# Mutants of a nanobody designed against a calponin-homology domain

The target is a calponin-homology (CH) domain-containing protein from Euteleostomi.

Target sequence: MLLDWCRAKTRGYEHVDIQNFSSSWSDGMAFCALVHHFFPEAFDYSQLSPQDRRRNFEVAFSAAETHAECPQLLDVEDMVRMKEPDWKCVYTYIQEFYRCLVQKGLVKTKKS

Starting nanobody (VHH), numbered sequentially: EVQLVESGGGLVQAGGSLRLSCVASGIIIGDTPLAWYRQPPGNERDWVATIMLDNAYYADSVKGRFTVSRDNAKNTLYLQMNSLEPEDTATYYCWDYFNEIWGQGTLVTVSS

In silico complex, binder last:
């Protein structure tokens, strides 16, 4: 389950408690934590703040595009403007990130 | 049974145009996030375009030449491909992010 996967990969990250695909992602820290888990040298997580939402989205999406070749399917300005992101949009982005990681051999899929 | 079926592929000269179709059955595509991918011979499957809500997103290599759209009355996703280049030669797949379903693909060959 994609939500449980996100929770597992962000375990131990400060400011992150992923419970859904909407409000849990509103400050951008969940995106940063998830990307940092797979690419810890891409940026310094300890320098981030939940209050700096624009920077958090920019850092996460840029790193995901650079290191995982994940297309930026979420617009930073839209994310900043909205108090709570649309869960369908977040889910779609995270699904794409997951697929990109599988393609790069960083995550293994299980044939069900 | 939920299925996605691509069609419209074929042989076309460089500079030509094709329109691919992806017909869904067993689901209503509505506002569901959908994508086109392509797999060049001997290569990995590459992202081409995504339609999500009212927005369309494109890989840099196809931007300005390809247009993704959907027709809800026909339950069909389209990819209009203009100014085709030999590098566009691939099997094109449609993808449903929520149902996690691929189509079976349609082959596009661009000759010079």
């Amino acid at each position: 389950m994609l939500l449980d996967w996100c929770r597992a990969k962000t375990r131990g990250y400060e400011h992150v408690d992923i419970q859904n695909f909407s409000s849990s992602w509103s400050d951008g820290m969940a995106f940063c934590a998830l990307v940092h888990h797979f690419f810890p040298e891409a940026f310094d997580y300890s320098q981030l703040s939940p209050q700096d939402r624009r920077r958090n989205f920019e850092v996460a999406f840029s790193a995901a595009e650079t290191h995982a070749e994940c297309p930026q399917l979420l617009d930073v300005e839209d994310m900043v403007r909205m108090k709570e992101p649309d869960w369908k949009c977040v889910y779609t982005y995270i699904q794409e990130f997951y697929r990109c990681l599988v393609q790069k051999g960083l995550v293994k899929t299980k044939k069900s | 049974e939920v299925q996605l079926v691509e069609s419209g592929g074929g042989l076309v000269q460089a500079g030509g145009s094709l329109r691919l179709s992806c017909v869904a059955s067993g689901i209503i595509i509505g506002d569901t996030p959908l994508a086109w991918y392509r797999q060049p011979p001997g290569n990995e499957r590459d992202w081409v375009a995504t339609i999500m809500l009212d927005n369309a997103y494109y890989a840099d290599s196809v931007k300005g030449r390809f247009t993704v759209s959907r027709d809800n009355a026909k339950n069909t996703l389209y990819l209009q491909m203009n100014s085709l280049e030999p590098e566009d030669t691939a099997t094109y797949y449609c993808w449903d992010y929520f149902n996690e379903i691929w189509g079976q693909g349609t082959l596009v060959t661009v000759s010079s």

All structures and effects reported here rest on computational prediction, not measurement.

## 1. T50R

T50R is expected to reduce affinity sharply relative to the starting design, the initial parent. Binder Thr50, in CDR2, only grazes target Leu73, and the mutant has no reliably modelled binding mode. A long, charged arginine probably fits poorly beside this leucine.

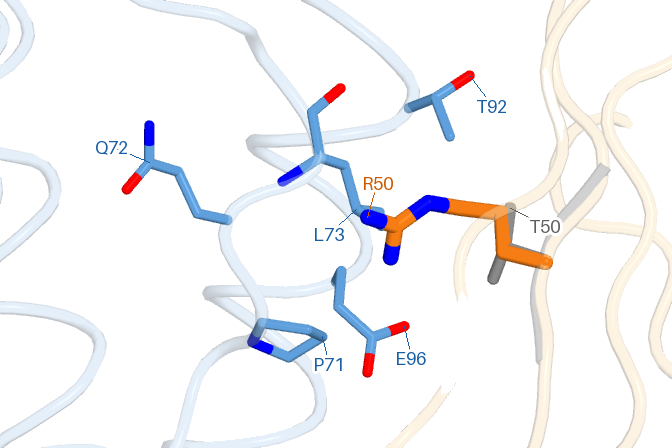
T50R overlaid on the parent's pose near target Leu73, with the old side chain gray, the new one orange and target residues blue. These views use one predicted model apiece and draw its polar contacts as dashes; the text counts only contacts that most of the models share.

## 2. Y97T/F98D

A large loss of affinity is expected from Y97T/F98D. In the parent's CDR3, Tyr97 lies against target Thr92 and Gln95, while Phe98 meets target Trp87, Lys88 and Tyr91. With both rings replaced by small polar groups, no dependable complex emerges; their separate contributions are unresolved.

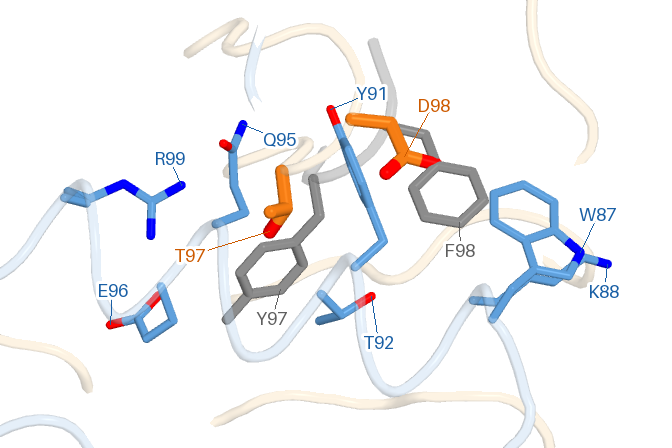
Y97T/F98D overlaid on the parent's pose near target Trp87, Lys88, Tyr91, Thr92 and Gln95.

## 3. W95Y/Y97K

W95Y/Y97K is also expected to reduce affinity greatly. Binder Trp95, in CDR3, only brushes target Gln95 and Arg99, whereas Tyr97 makes substantial contact. The mutant's placement is uncertain, and losing the Tyr97 ring is a plausible but untested cause.

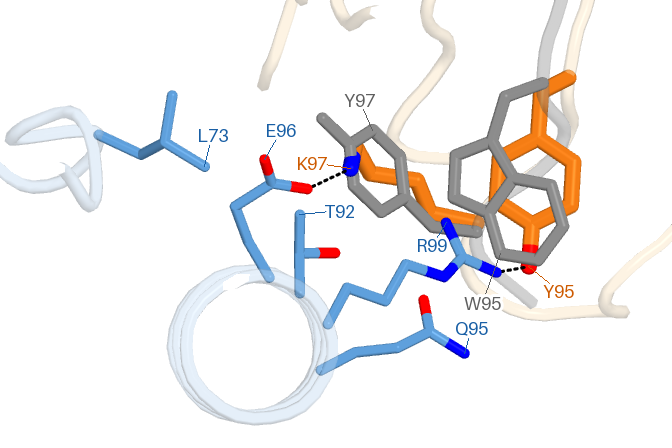
W95Y/Y97K near target Thr92, Gln95 and Arg99.

## 4. M52L

M52L is expected to enhance affinity, and this mutant becomes the parent. In CDR2, Met52 touches target Leu73, Cys89 and Thr92; Leu52 keeps only the last two. The contacts do not explain the gain, although the less flexible leucine may settle into this site more easily.

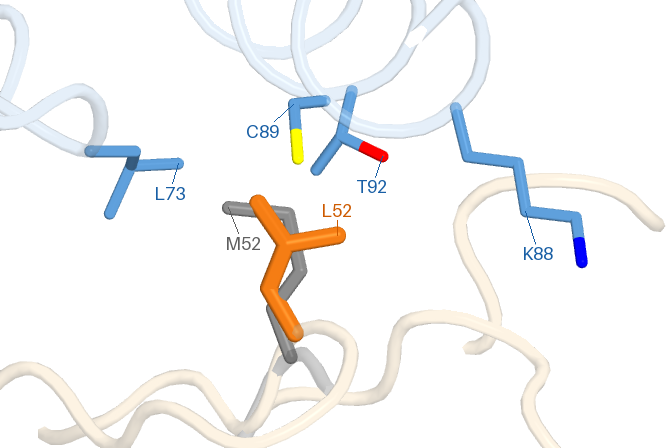
M52L near target Leu73, Cys89 and Thr92.

## 5. T50Q/L52I

Expected affinity falls steeply with T50Q/L52I. The parent's Thr50 now rests on target Leu73, with Leu52 on target Cys89 and Thr92, but the mutant cannot be placed with confidence. Either the longer glutamine or isoleucine's branching near the backbone could disturb this fit.

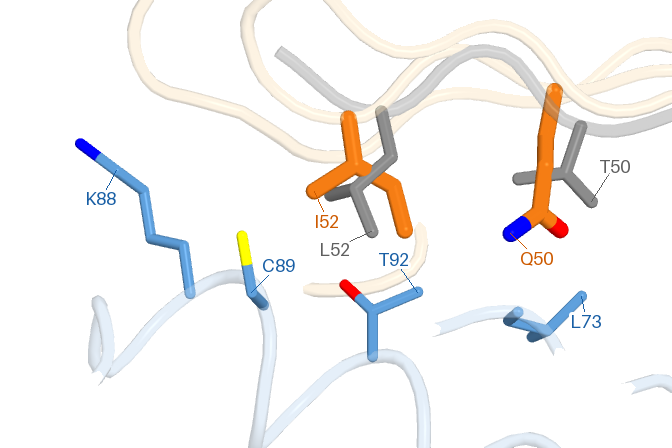
T50Q/L52I near target Leu73, Cys89 and Thr92.

## 6. F98G

F98G is expected to reduce affinity. Glycine has no side chain to replace the ring's packing against target Trp87, Lys88 and Tyr91, and it makes no lasting contact. This patch appears to need nonpolar bulk.

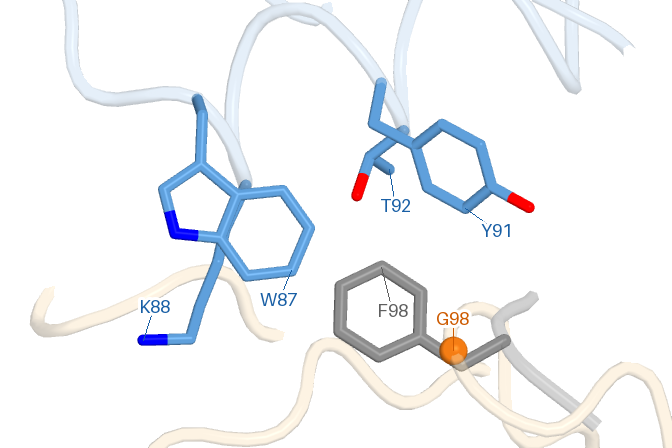
F98G near target Trp87, Lys88 and Tyr91.

## 7. T50N/L52S

For T50N/L52S, a large reduction in affinity is expected. The side chains that cover target Leu73, Cys89 and Thr92 both become more polar, and no convincing binding mode remains. Lost hydrophobic contact is a likely reason, though neither mutation is isolated.

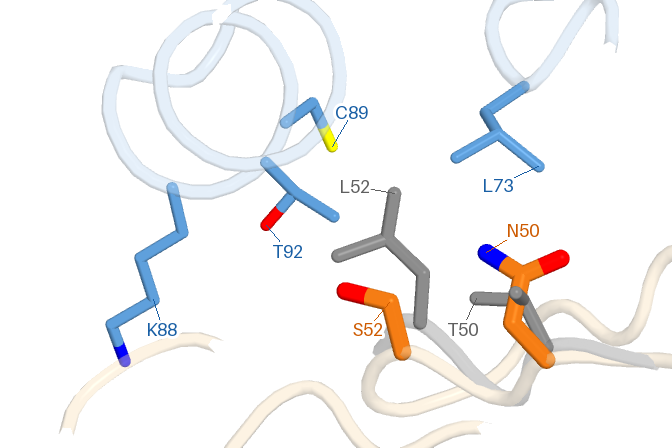
T50N/L52S overlaid on the parent's pose near target Leu73, Cys89 and Thr92.

## 8. T50S

The conservative mutation T50S is expected to reduce affinity. Lacking threonine's methyl group, Ser50 scarcely reaches target Leu73, and binder Tyr97 also loses a hydrogen bond to target Glu96. Together with T50R, this suggests a space closely matched to threonine.

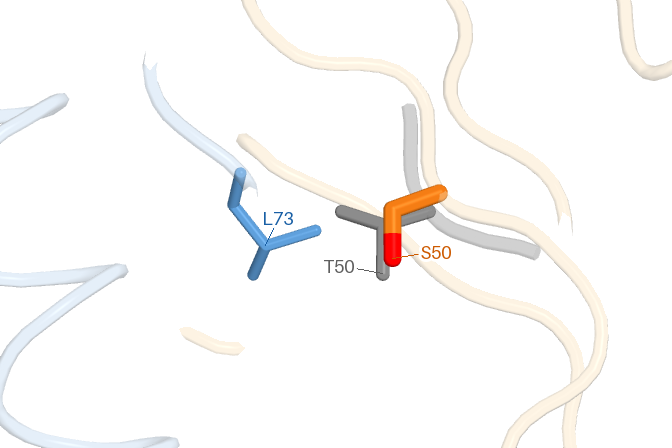
T50S beside target Leu73.

## 9. Y57W

Lower affinity is expected for Y57W. In CDR2, Tyr57 lies against target Leu73 and hydrogen-bonds to its backbone; tryptophan keeps only the packing. Binder Leu52 and Leu53 also lose contact with target Thr92 and Cys89, respectively, so the larger ring may displace the loop.

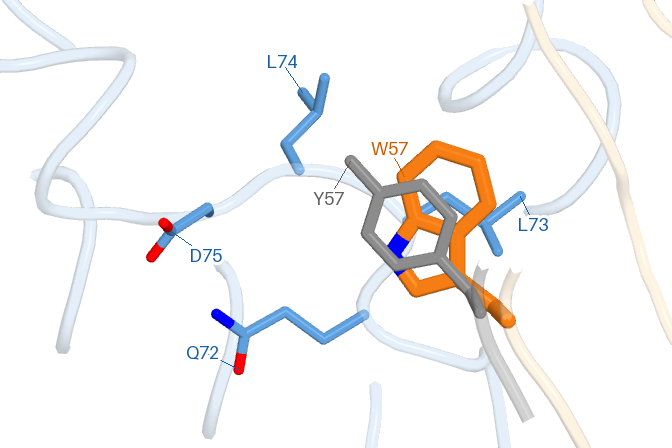
Y57W near target Gln72, Leu73, Leu74 and Asp75.

## 10. P33L

P33L is expected to reduce affinity severely. Binder Pro33, in CDR1, sits against target Thr92, and the mutant yields no trustworthy complex. Leucine may crowd this spot or remove a backbone constraint that shapes the loop.

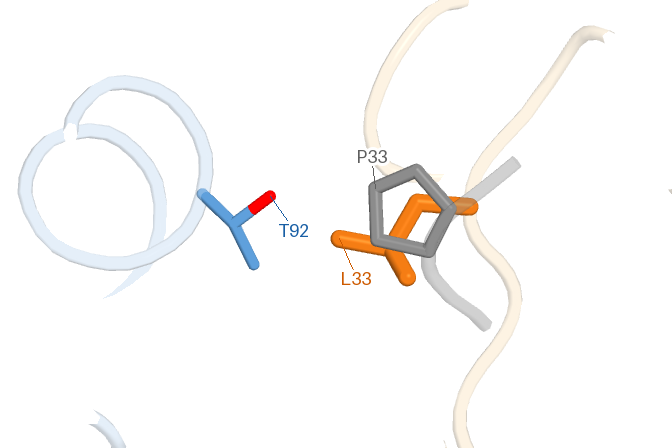
P33L overlaid on the parent's pose beside target Thr92.

## 11. L52H

With L52H, expected affinity drops sharply. Leucine's contacts with target Cys89 and Thr92 give way to an uncertain binding mode. A flat, polar imidazole seems ill suited to a site that accepts leucine and methionine.

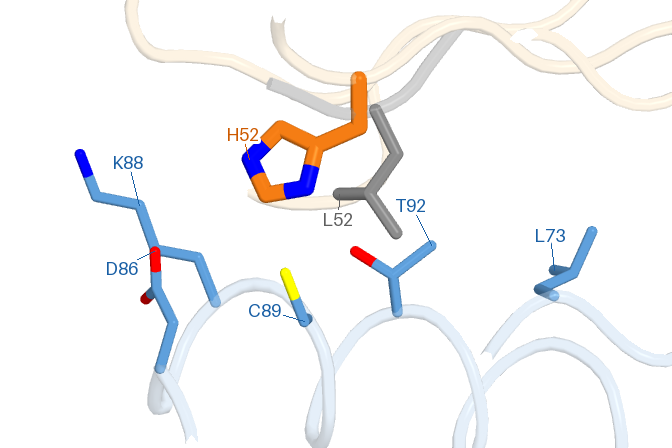
L52H near target Cys89 and Thr92.

## 12. L53A

L53A is expected to leave affinity about the same, and the parent is retained. In CDR2, Leu53 touches target Asp86 and Cys89, whereas alanine makes no persistent contact. That packing apparently contributes little.

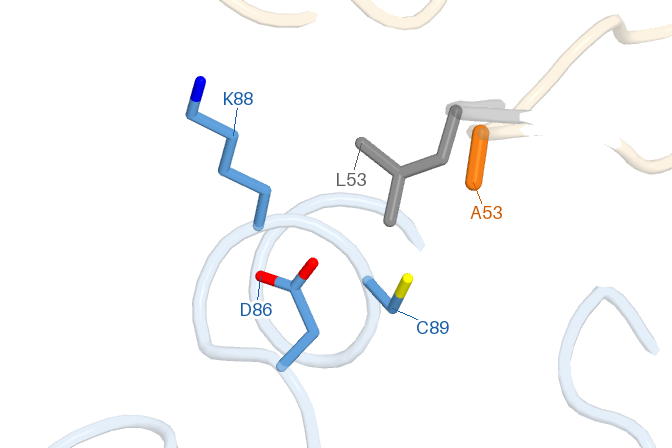
L53A near target Asp86 and Cys89.

## 13. Y57K

Y57K is expected to enhance affinity and is carried forward. Lysine gives up the hydrogen bond to the target Leu73 backbone, but still lies against that residue and adds a salt bridge to target Asp75. Unlike tryptophan, it offers a slender chain with a charged tip, which probably more than repays the lost bond.

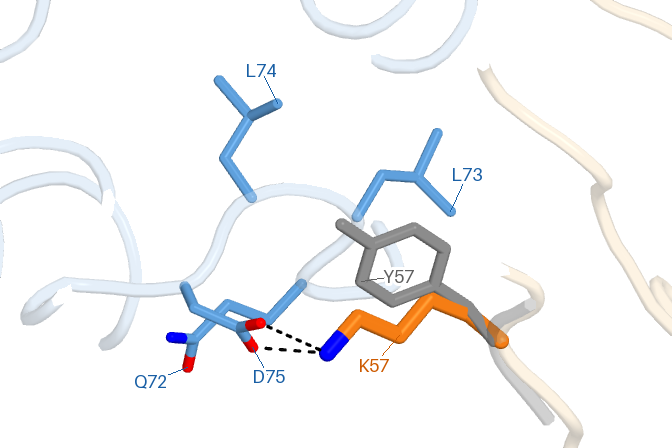
Y57K near target Leu73 and Asp75.

## 14. I29V/N55K

A further gain in affinity is expected from I29V/N55K, which becomes the parent. In CDR2, Asn55 only skims target Asp78, whereas Lys55 forms salt bridges with both target Asp75 and Asp78. Position 29, in CDR1, has no stable contact before or after, and binder Asp31 trades its salt bridge with target Lys88 for a hydrogen bond from its own backbone. The new charge pairing is the likelier source of the gain, but N55K is not tested alone.

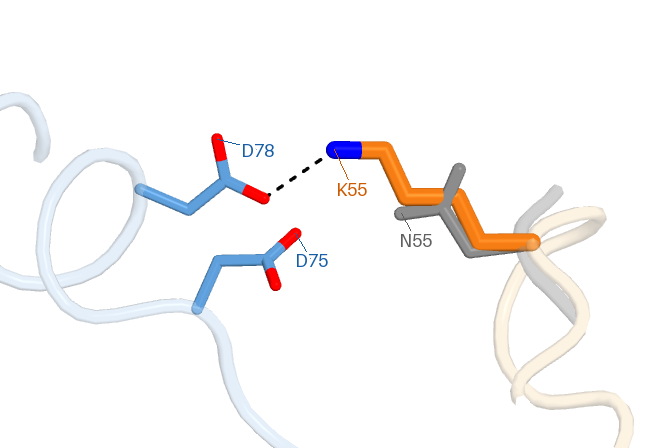
N55K near target Asp75 and Asp78.

## 15. F98M

No appreciable change in affinity is expected from F98M, so the parent stands. Methionine preserves the packing on target Trp87, Lys88 and Tyr91, suggesting that aromaticity is dispensable here. Binder Glu100 gains a hydrogen bond to target Tyr91, while binder Leu53 leaves target Asp86 and the Tyr97 backbone loses its bond to target Gln95.

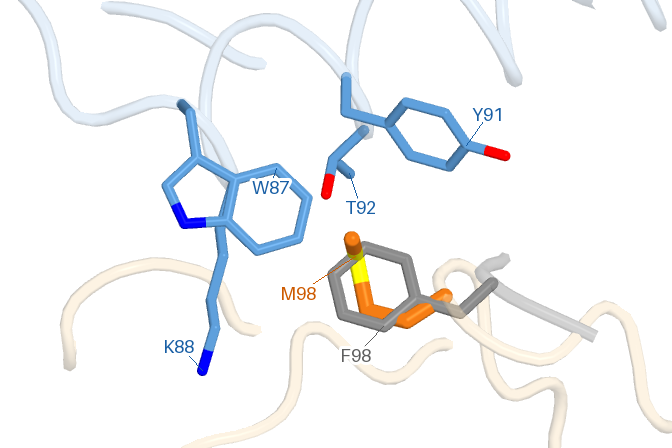
F98M near target Trp87, Lys88 and Tyr91.

## 16. Y97N

Y97N is expected to reduce affinity greatly. Asparagine still touches target Thr92 and Gln95, but loses both packing and a hydrogen bond with target Glu96, along with the backbone bond to Gln95. That backbone bond is also absent in the neutral F98M mutant, so tyrosine's bulk and reach to Glu96 probably matter more.

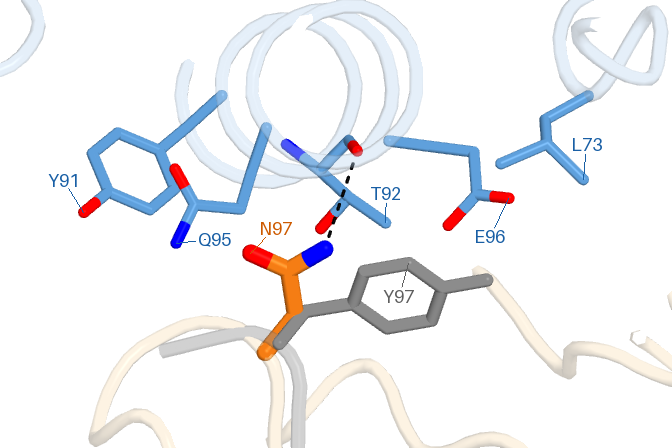
Y97N near target Thr92, Gln95 and Glu96.

## 17. L53Y/F98D

L53Y/F98D brings a large expected reduction in affinity. Tyr53 keeps the contacts with target Asp86 and Cys89 and adds a hydrogen bond to Asp86, while Asp98 replaces the ring's packing with a salt bridge to target Lys88. Binder Pro33 gains contact with Lys88, and binder Glu100 loses its packing on target Gln95. By analogy with F98G, the new polar bonds probably cannot offset lost nonpolar bulk at position 98, although Tyr53 may share responsibility.

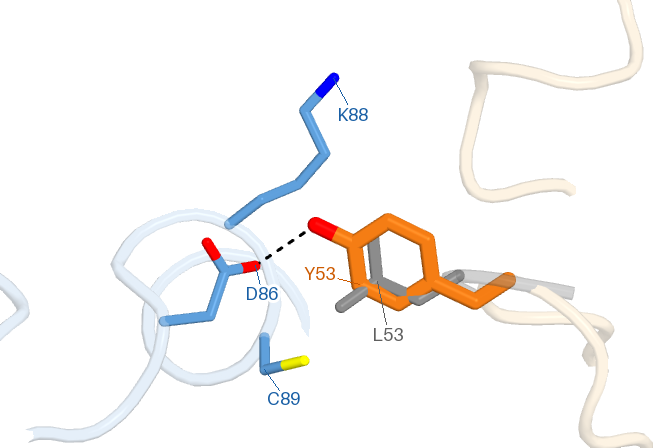
L53Y near target Asp86 and Cys89.

## 18. T32S/F98M

Expected affinity is essentially unchanged by T32S/F98M, which is not adopted. Position 32, in CDR1, has no stable contact as either residue, and Met98 again covers target Trp87, Lys88 and Tyr91. Binder Trp95 gains packing on target Arg99, while binder Glu44 and Leu53 lose theirs on target Gln103 and Asp86, respectively.

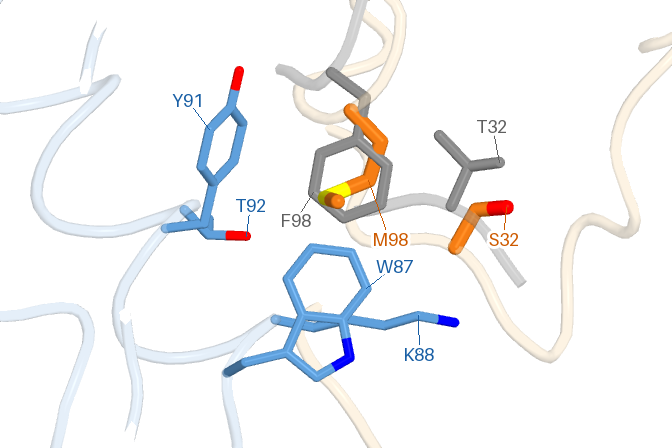
T32S/F98M with target Trp87, Lys88, Tyr91 and Thr92.

## Final design and target preferences

The best design is I29V/M52L/N55K/Y57K. Its interface is modelled with confidence, and its expected affinity is far above that of the starting nanobody.

Final sequence: EVQLVESGGGLVQAGGSLRLSCVASGIIVGDTPLAWYRQPPGNERDWVATILLDKAKYADSVKGRFTVSRDNAKNTLYLQMNSLEPEDTATYYCWDYFNEIWGQGTLVTVSS

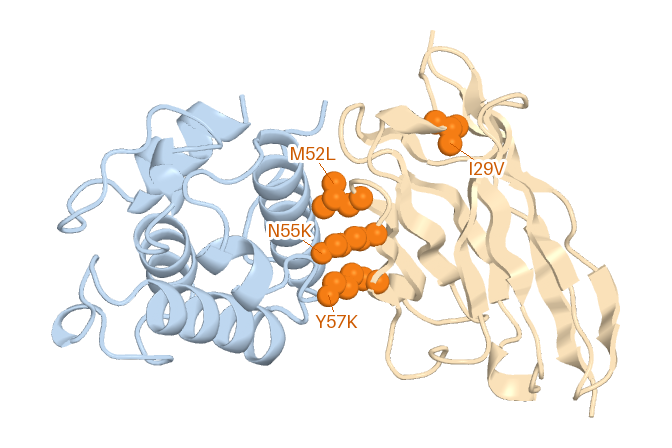
The final complex, with the target pale blue, the binder pale orange and side chains that differ from the start as orange spheres.

The predictions favor closely fitted nonpolar contacts on the target's Leu73, Cys89 and Thr92, supplied by binder Thr50, Leu52 and Pro33. In CDR3, they favor tyrosine at position 97, spanning target Thr92, Gln95 and Glu96, and a large hydrophobic residue at 98, either phenylalanine or methionine, against target Trp87, Lys88 and Tyr91. The acidic target pair Asp75 and Asp78 appears to prefer positive charge, with direct support for binder Lys57 and less certain support for Lys55.

The framework also takes part, with binder Tyr37 bonding to target Glu96 and Arg99, Trp47 resting on target Pro71 and Leu73, and Glu44 meeting target Gln103, but these positions are untested. Binder position 53 tolerates alanine, and 32 appears to accept serine.

The predictions disfavor enlarging or trimming Thr50, replacing Pro33 with leucine, and placing a polar residue at 52 or tryptophan at 57. They also argue against giving up the bulk at 97 or 98, even in exchange for a salt bridge.